Minibinder design against a DUF952 protein

The target is a DUF952 domain-containing protein from an Acidimicrobiales bacterium, or possibly one domain of it. Its site combines a short, acidic helical stretch with nearby strands and loops.

Target sequence: MLLHIISKSDLERAKASGEIAPPSLESEGFVHCSYPDQLLIPANQRFHGRSDLVALVLNPAAIAQPLVVEDSYGSGTSFPHVYGPIPMDAIDRVIDFQPEPDGSFVLPPALRDSSHPDPESS

Starting 93-residue minibinder: QGFGPTIAALRPAVAEVRAETEALEEEEGVPAGGYGSPAVRAARDRLNRAESLLKNIKHFHRLLRETSDPRKKAMYAEIIRYLFRLLRRALAE

Predicted structure:
Amino acid sequence: MLLHIISKSDLERAKASGEIAPPSLESEGFVHCSYPDQLLIPANQRFHGRSDLVALVLNPAAIAQPLVVEDSYGSGTSFPHVYGPIPMDAIDRVIDFQPEPDGSFVLPPALRDSSHPDPESS
Amino acid sequence: QGFGPTIAALRPAVAEVRAETEALEEEEGVPAGGYGSPAVRAARDRLNRAESLLKNIKHFHRLLRETSDPRKKAMYAEIIRYLFRLLRRALAE
Repeated sequence: MLLHIISKSDLERAKASGEIAPPSLESEGFVHCSYPDQLLIPANQRFHGRSDLVALVLNPAAIAQPLVVEDSYGSGTSFPHVYGPIPMDAIDRVIDFQPEPDGSFVLPPALRDSSHPDPESS
Repeated sequence: QGFGPTIAALRPAVAEVRAETEALEEEEGVPAGGYGSPAVRAARDRLNRAESLLKNIKHFHRLLRETSDPRKKAMYAEIIRYLFRLLRRALAE
């Protein structure tokens, strides 16, 4: 499951243009993405307190541009980067992404795998 | 391998953007890292983009030369060509 955090206004712009092309494409060459287990790192570092966000669930099979999992910042964690704009038909779901009252984020219920935690228990 | 001459040509172009940015900072009396005018901030942003893109081009060029996997070679070449386009655009601003 590949995720991208974007503002609602930038998503409307992407709908009008037909593609997701955030400023990082021009400045870094890629779209910042994440997997569910790392989503909260950029959310809490870059977007604290923002109430205008959504999380996009992306279908990698609909993305023709190169996807490279790399640690561009030396943080010790590799993140998926898409080297090119992402077409709108790559969006499987749009999930509202609201902070808690203190401005921090938690993983939305739609992205949790809490219903099937352990194959040994079945 | 075919990207070496282009990279060599782009390196001095990026160095010129750095020199232009530093000259503007000196003209306005702004030290490196100091708060500057909108023009200084725009020049710094352009420089940072150009240097980041060139660094990534060199990184993927190295990976392309090191791999024997033809699928990875094709992917790295596609990324390099895309990054060239972005860098040329930043240089033309």

Every structure here is computed, and every binding outcome is a prediction from those models, not a measurement.

Initially, on binder helix 2, R49 rests against target E26 and S27, N56 hydrogen-bonds to the backbone of target E28, and F60 meets target V68 and Y83. On helix 3, M75, E78 and I79 gather around target P66, while Y82 covers target G29, Y83 and G84. Each design mutates the best binder so far, the incumbent. Residues are the binder's unless marked as the target's.

1. Does T21V/R65K/M75Q/E78A leave binding unchanged? No, predicted binding goes down sharply, and the binder cannot be placed reliably. T21 and R65 have no stable target contacts to lose, whereas M75 and E78 both lie against target P66. Disturbed packing around that proline is a plausible cause, though no mutation is isolated.

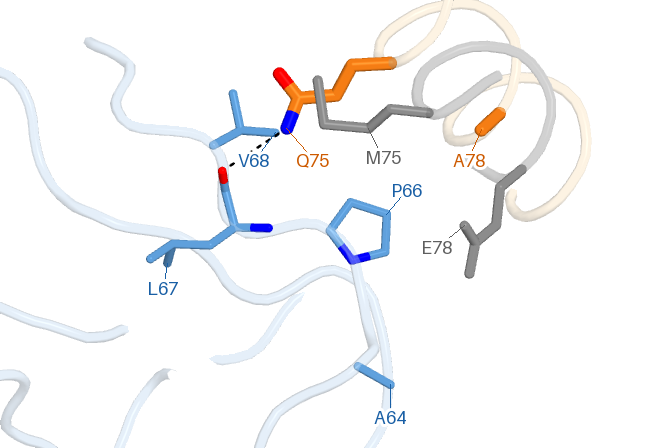
M75Q and E78A beside target P66 and V68, with old side chains gray, new ones orange and target residues blue. In every panel, a dashed line is a polar contact in that particular model; a bond that most other predictions lack is treated as absent in the text.

2. Does the Y82N variant bind more tightly than the incumbent? No; modelled binding is far weaker, with no dependable pose. Asparagine is small and polar, and probably cannot replace the tyrosine ring across target G29, Y83 and G84.

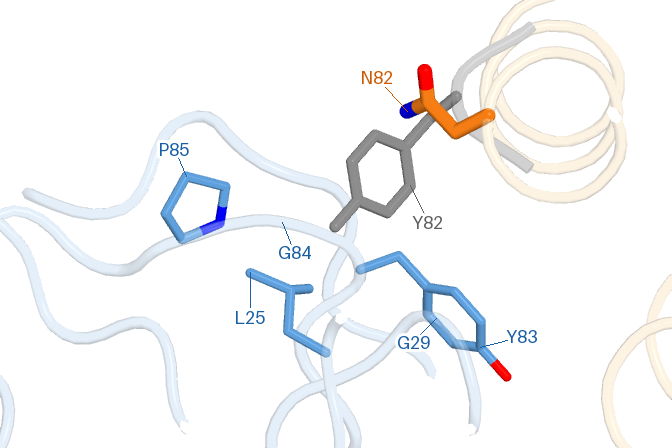
Y82N near target G29, Y83 and G84.

3. Judge R49H/E78L/Y82M/L83G: does binding drop? Yes, it drops steeply in the prediction, leaving the complex uncertain. The design alters three side chains that pack against the target and removes L83, which grazes target G29 and Y83. Losing the ring at 82 again may contribute.

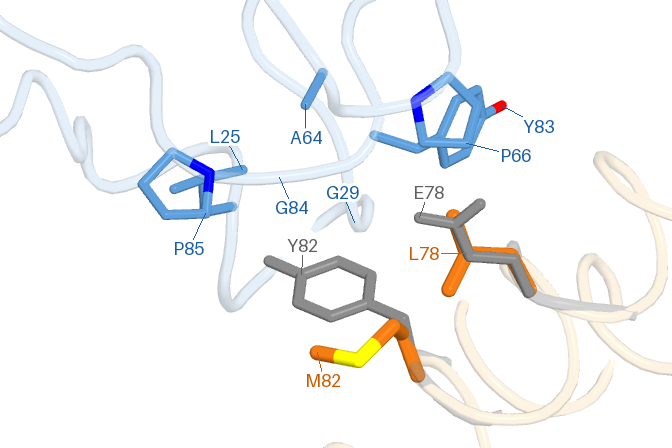
Y82M and E78L, overlaid on the incumbent's pose, near target P66, Y83 and G84.

4. Does N56R improve recognition of the target? Yes, predicted recognition improves greatly, and this becomes the incumbent. Where asparagine bonds to the backbone of target E28, arginine lies against target F30, forms a salt bridge with target E70 and hydrogen-bonds to target S72 and Y83. Its reach and positive charge seem to outweigh Y82 losing contact with target G29.

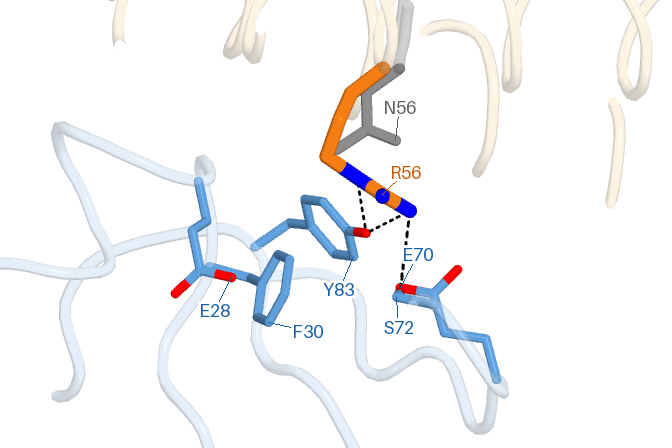
N56R among target E28, F30, E70, S72 and Y83.

5. At your best estimate, does R49Y/L53V/L83M/L86F strengthen, weaken or preserve binding? It weakens it greatly, by this computed estimate. In the incumbent, these four positions line target residues 25 to 29, with L83 also against target Y83. The new shapes may fit that stretch poorly, but there is no trustworthy pose to show how.

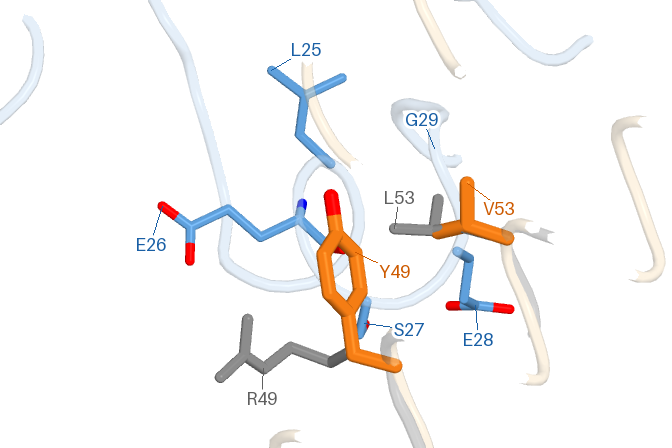
R49Y and L53V, overlaid on the incumbent's pose, along target L25 to G29.

6. What would you expect E78Q to do to binding strength, if anything? Probably nothing: the prediction is about level, and the incumbent stays. Glutamate and glutamine are similar in size and both rest on target P66, suggesting that this contact needs no charge.

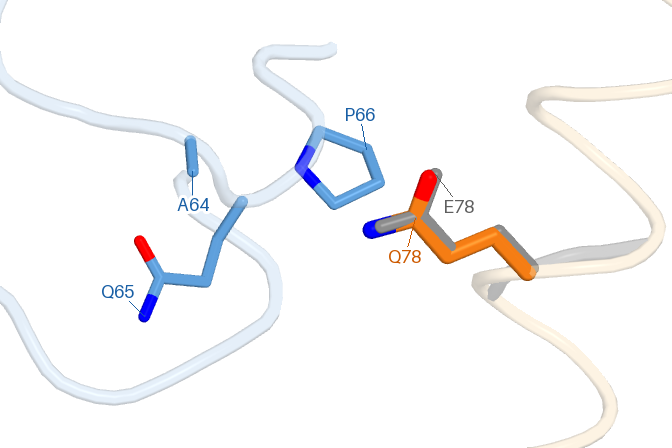
E78Q beside target A64, Q65 and P66.

7. Does Y82F leave binding unchanged? No, computed binding goes up, and the mutation is kept. Phenylalanine retains tyrosine's contacts with target L25, Y83 and G84 and adds target P85. Shedding the hydroxyl probably lets the ring settle better on this largely nonpolar patch.

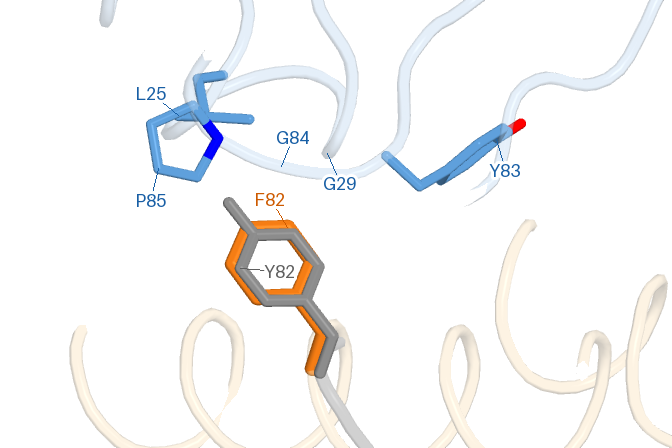
Y82F near target L25, Y83, G84 and P85.

8. Does R49D/L53Y/E78R/R89K bind more tightly than the incumbent? No; binding is predicted to be much weaker, and no convincing complex emerges. Beforehand, R49 touches target S27, L53 skims the same stretch, E78 meets target P66 and R89 pairs with target E26. Aspartate near the target's glutamates could be repelled, but the other mutations may matter as much.

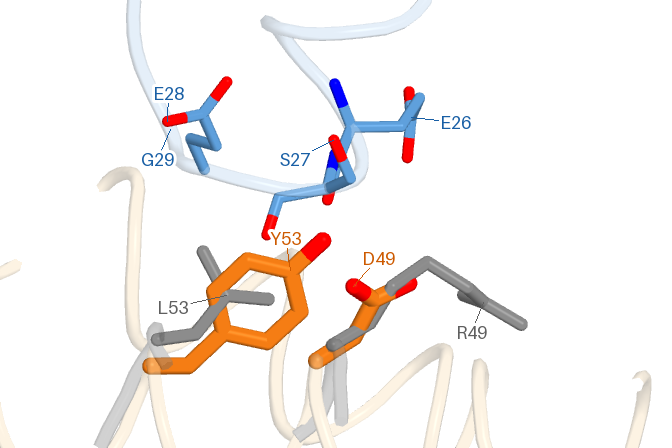
L53Y and R49D, overlaid on the incumbent's pose, along target E26 to G29.

9. Judge H59K: does binding drop? No, it holds steady in the model, and the incumbent remains. Histidine only brushes target E70, while lysine forms a salt bridge with it, and R56 picks up contacts with target F30, S72 and Y83. The contacts do not explain why no gain follows.

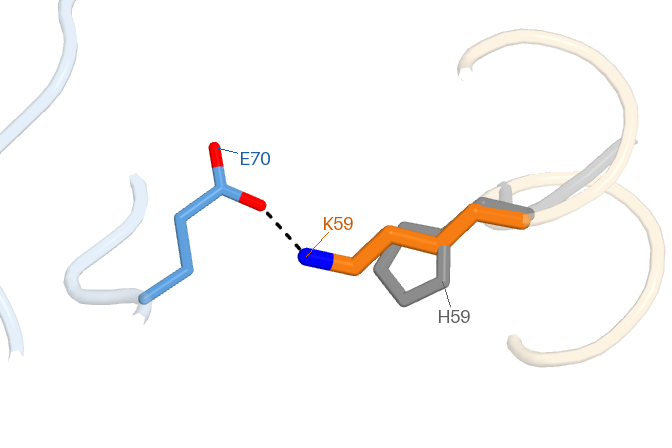
H59K beside target E70.

10. Does L53R/F60M/M75I/L86Q improve recognition? No, predicted recognition worsens severely, with no settled binding mode. In the incumbent, F60 covers target V68 and Y83, M75 covers target P66 and V68, and both leucines skirt target E26 and G29. Reshaping two hydrophobic contacts while making their surroundings polar may be too disruptive.

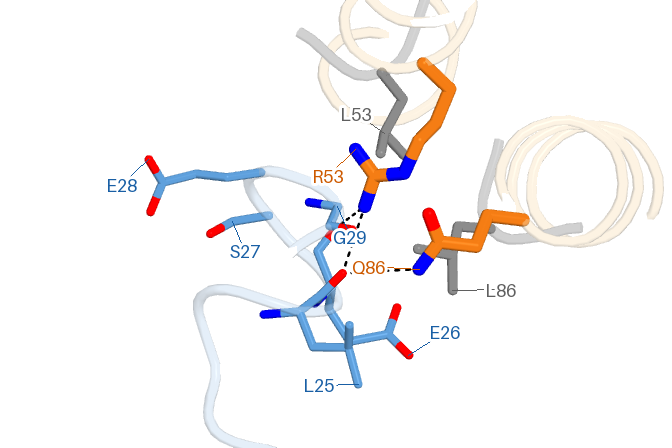
L53R and L86Q along target L25 to G29.

11. Would you estimate that R56K/H59Y/E78Q/R89D strengthens, weakens or preserves binding? It weakens it, by this prediction. K56 keeps the salt bridge to target E70 and meets target F30, S72 and Y83; Y59 stays marginal, and Q78 still touches target P66. The clearest loss is R89's salt bridge to target E26, making that charge reversal a likely but unproven cause.

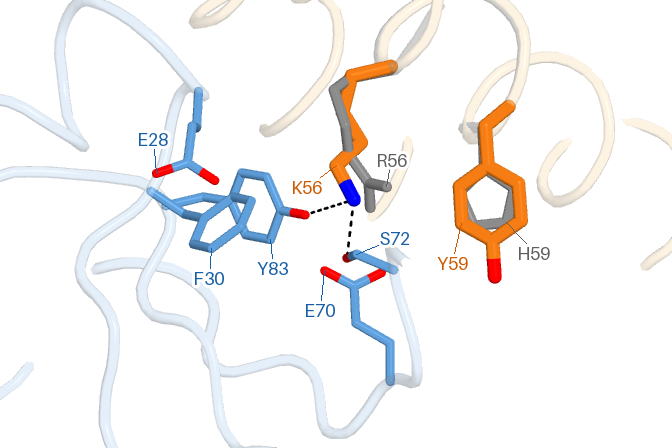
R56K and H59Y near target F30, E70, S72 and Y83.

12. What should S52T/K58E/H59K/E78Q do to binding strength? It is expected to strengthen it, and all four mutations carry forward. K59 takes over the salt bridge to target E70, while R56 trades its bonds to target E70 and Y83 for a backbone hydrogen bond to target E28 and packing against target F30 and Y83. Position 52 still grazes target S27 and E28, 58 has no lasting contact, and 78 stays on target P66. H59K and E78Q are each neutral alone, so credit goes only to the combination.

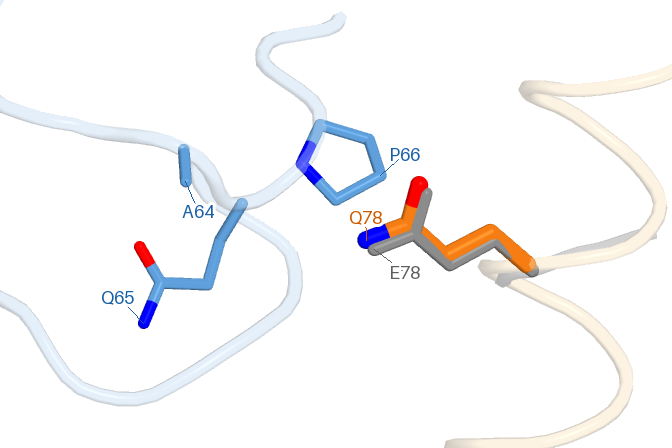
E78Q next to target A64, Q65 and P66.

13. Does F82Y leave binding unchanged? No, modelled binding goes down. Tyrosine keeps target Y83 and G84 but loses target L25 and P85. This mirrors design 7 and supports the inference that the hydroxyl suits this patch poorly.

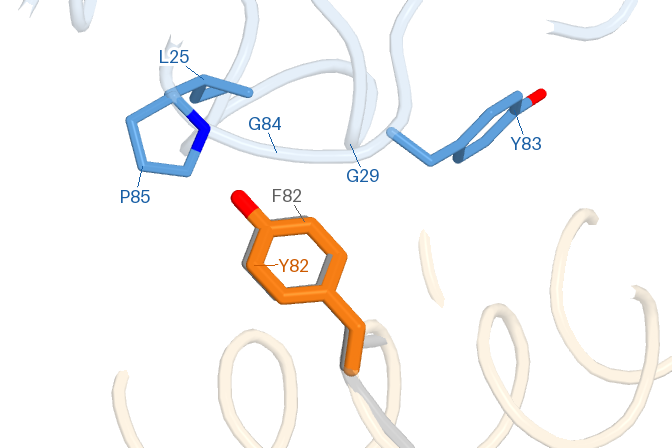
F82Y near target L25, Y83, G84 and P85.

14. Does the L53E variant bind more tightly than the incumbent? No; predicted binding is far weaker. Leucine lightly touches target E26, E28 and G29, and glutamate only the first. R56 also loses target Y83 and L86 loses target G29, although R49 and T52 gain target E26 and E28, respectively. A negative charge beside two target glutamates probably unsettles the surrounding interface.

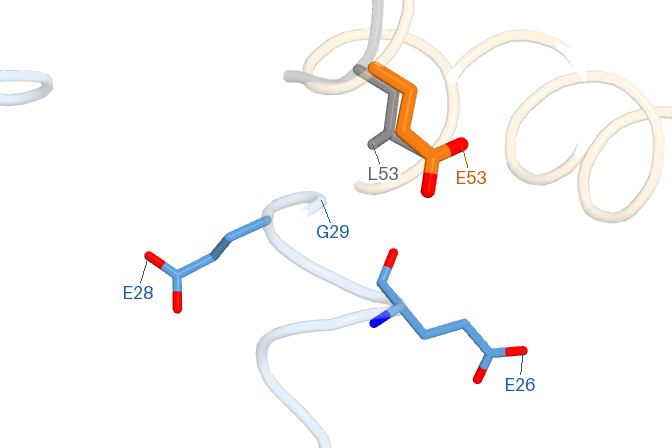
L53E beside target E26, E28 and G29.

15. Judge the binder's E26A mutation: does binding drop? No, computed binding holds about steady, and the mutation is not kept. This helix 1 position makes no sustained target contact with either side chain, which likely explains the indifference.

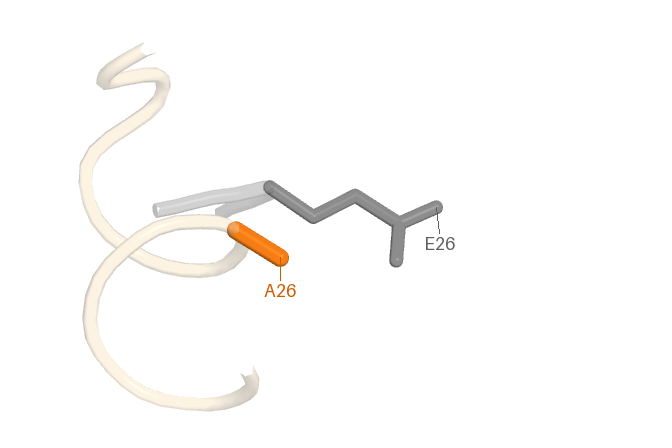
Binder E26A, with no target residue near enough to draw.

16. Does R56Y/F60Y/M75F/Q78Y improve recognition? No, recognition worsens greatly in the prediction, and the binder's placement becomes unreliable. The original side chains span target E28, F30, P66, V68 and Y83. Bulky aromatic replacements may crowd this surface, and the charge at 56 is lost, but these effects cannot be separated.

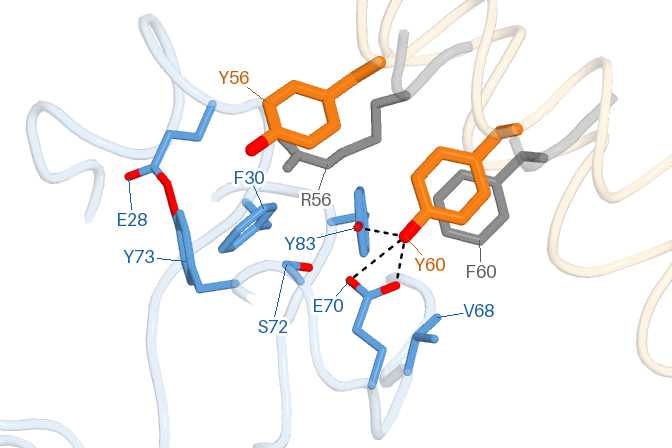
R56Y and F60Y near target E28, F30, V68 and Y83.

The best binder overall is design 12, which carries S52T/N56R/K58E/H59K/E78Q/Y82F and is predicted to bind far better than the start, with a confidently modelled interface.

Final sequence: QGFGPTIAALRPAVAEVRAETEALEEEEGVPAGGYGSPAVRAARDRLNRAETLLKRIEKFHRLLRETSDPRKKAMYAQIIRFLFRLLRRALAE

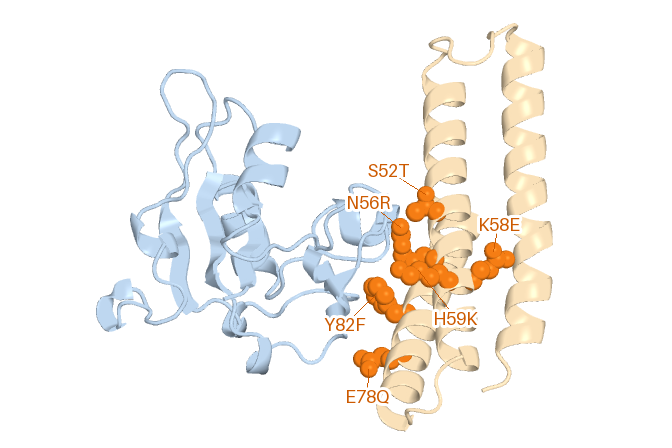
The whole final complex, with the target pale blue, the binder pale orange and side chains that differ from the start as orange spheres.

Against this target, the predictions favor a hydrophobic centre flanked by positive charges. The firmest preferences are arginine at 56, reaching target E28, F30 and Y83, and phenylalanine at 82, covering target L25 and Y83 to P85. Nonpolar F60, M75, I79, L83 and L86 complete the packing over target G29, P66, V68 and Y83, though none is tested alone. K59 and R89 pair with target E70 and E26, R49 rests on target S27, and position 78 accepts glutamate or glutamine. The predictions argue against an acid at 53, a hydroxyl or small polar residue at 82 and, less certainly, acids at 49 or 89 or the reshaping of several packed positions at once.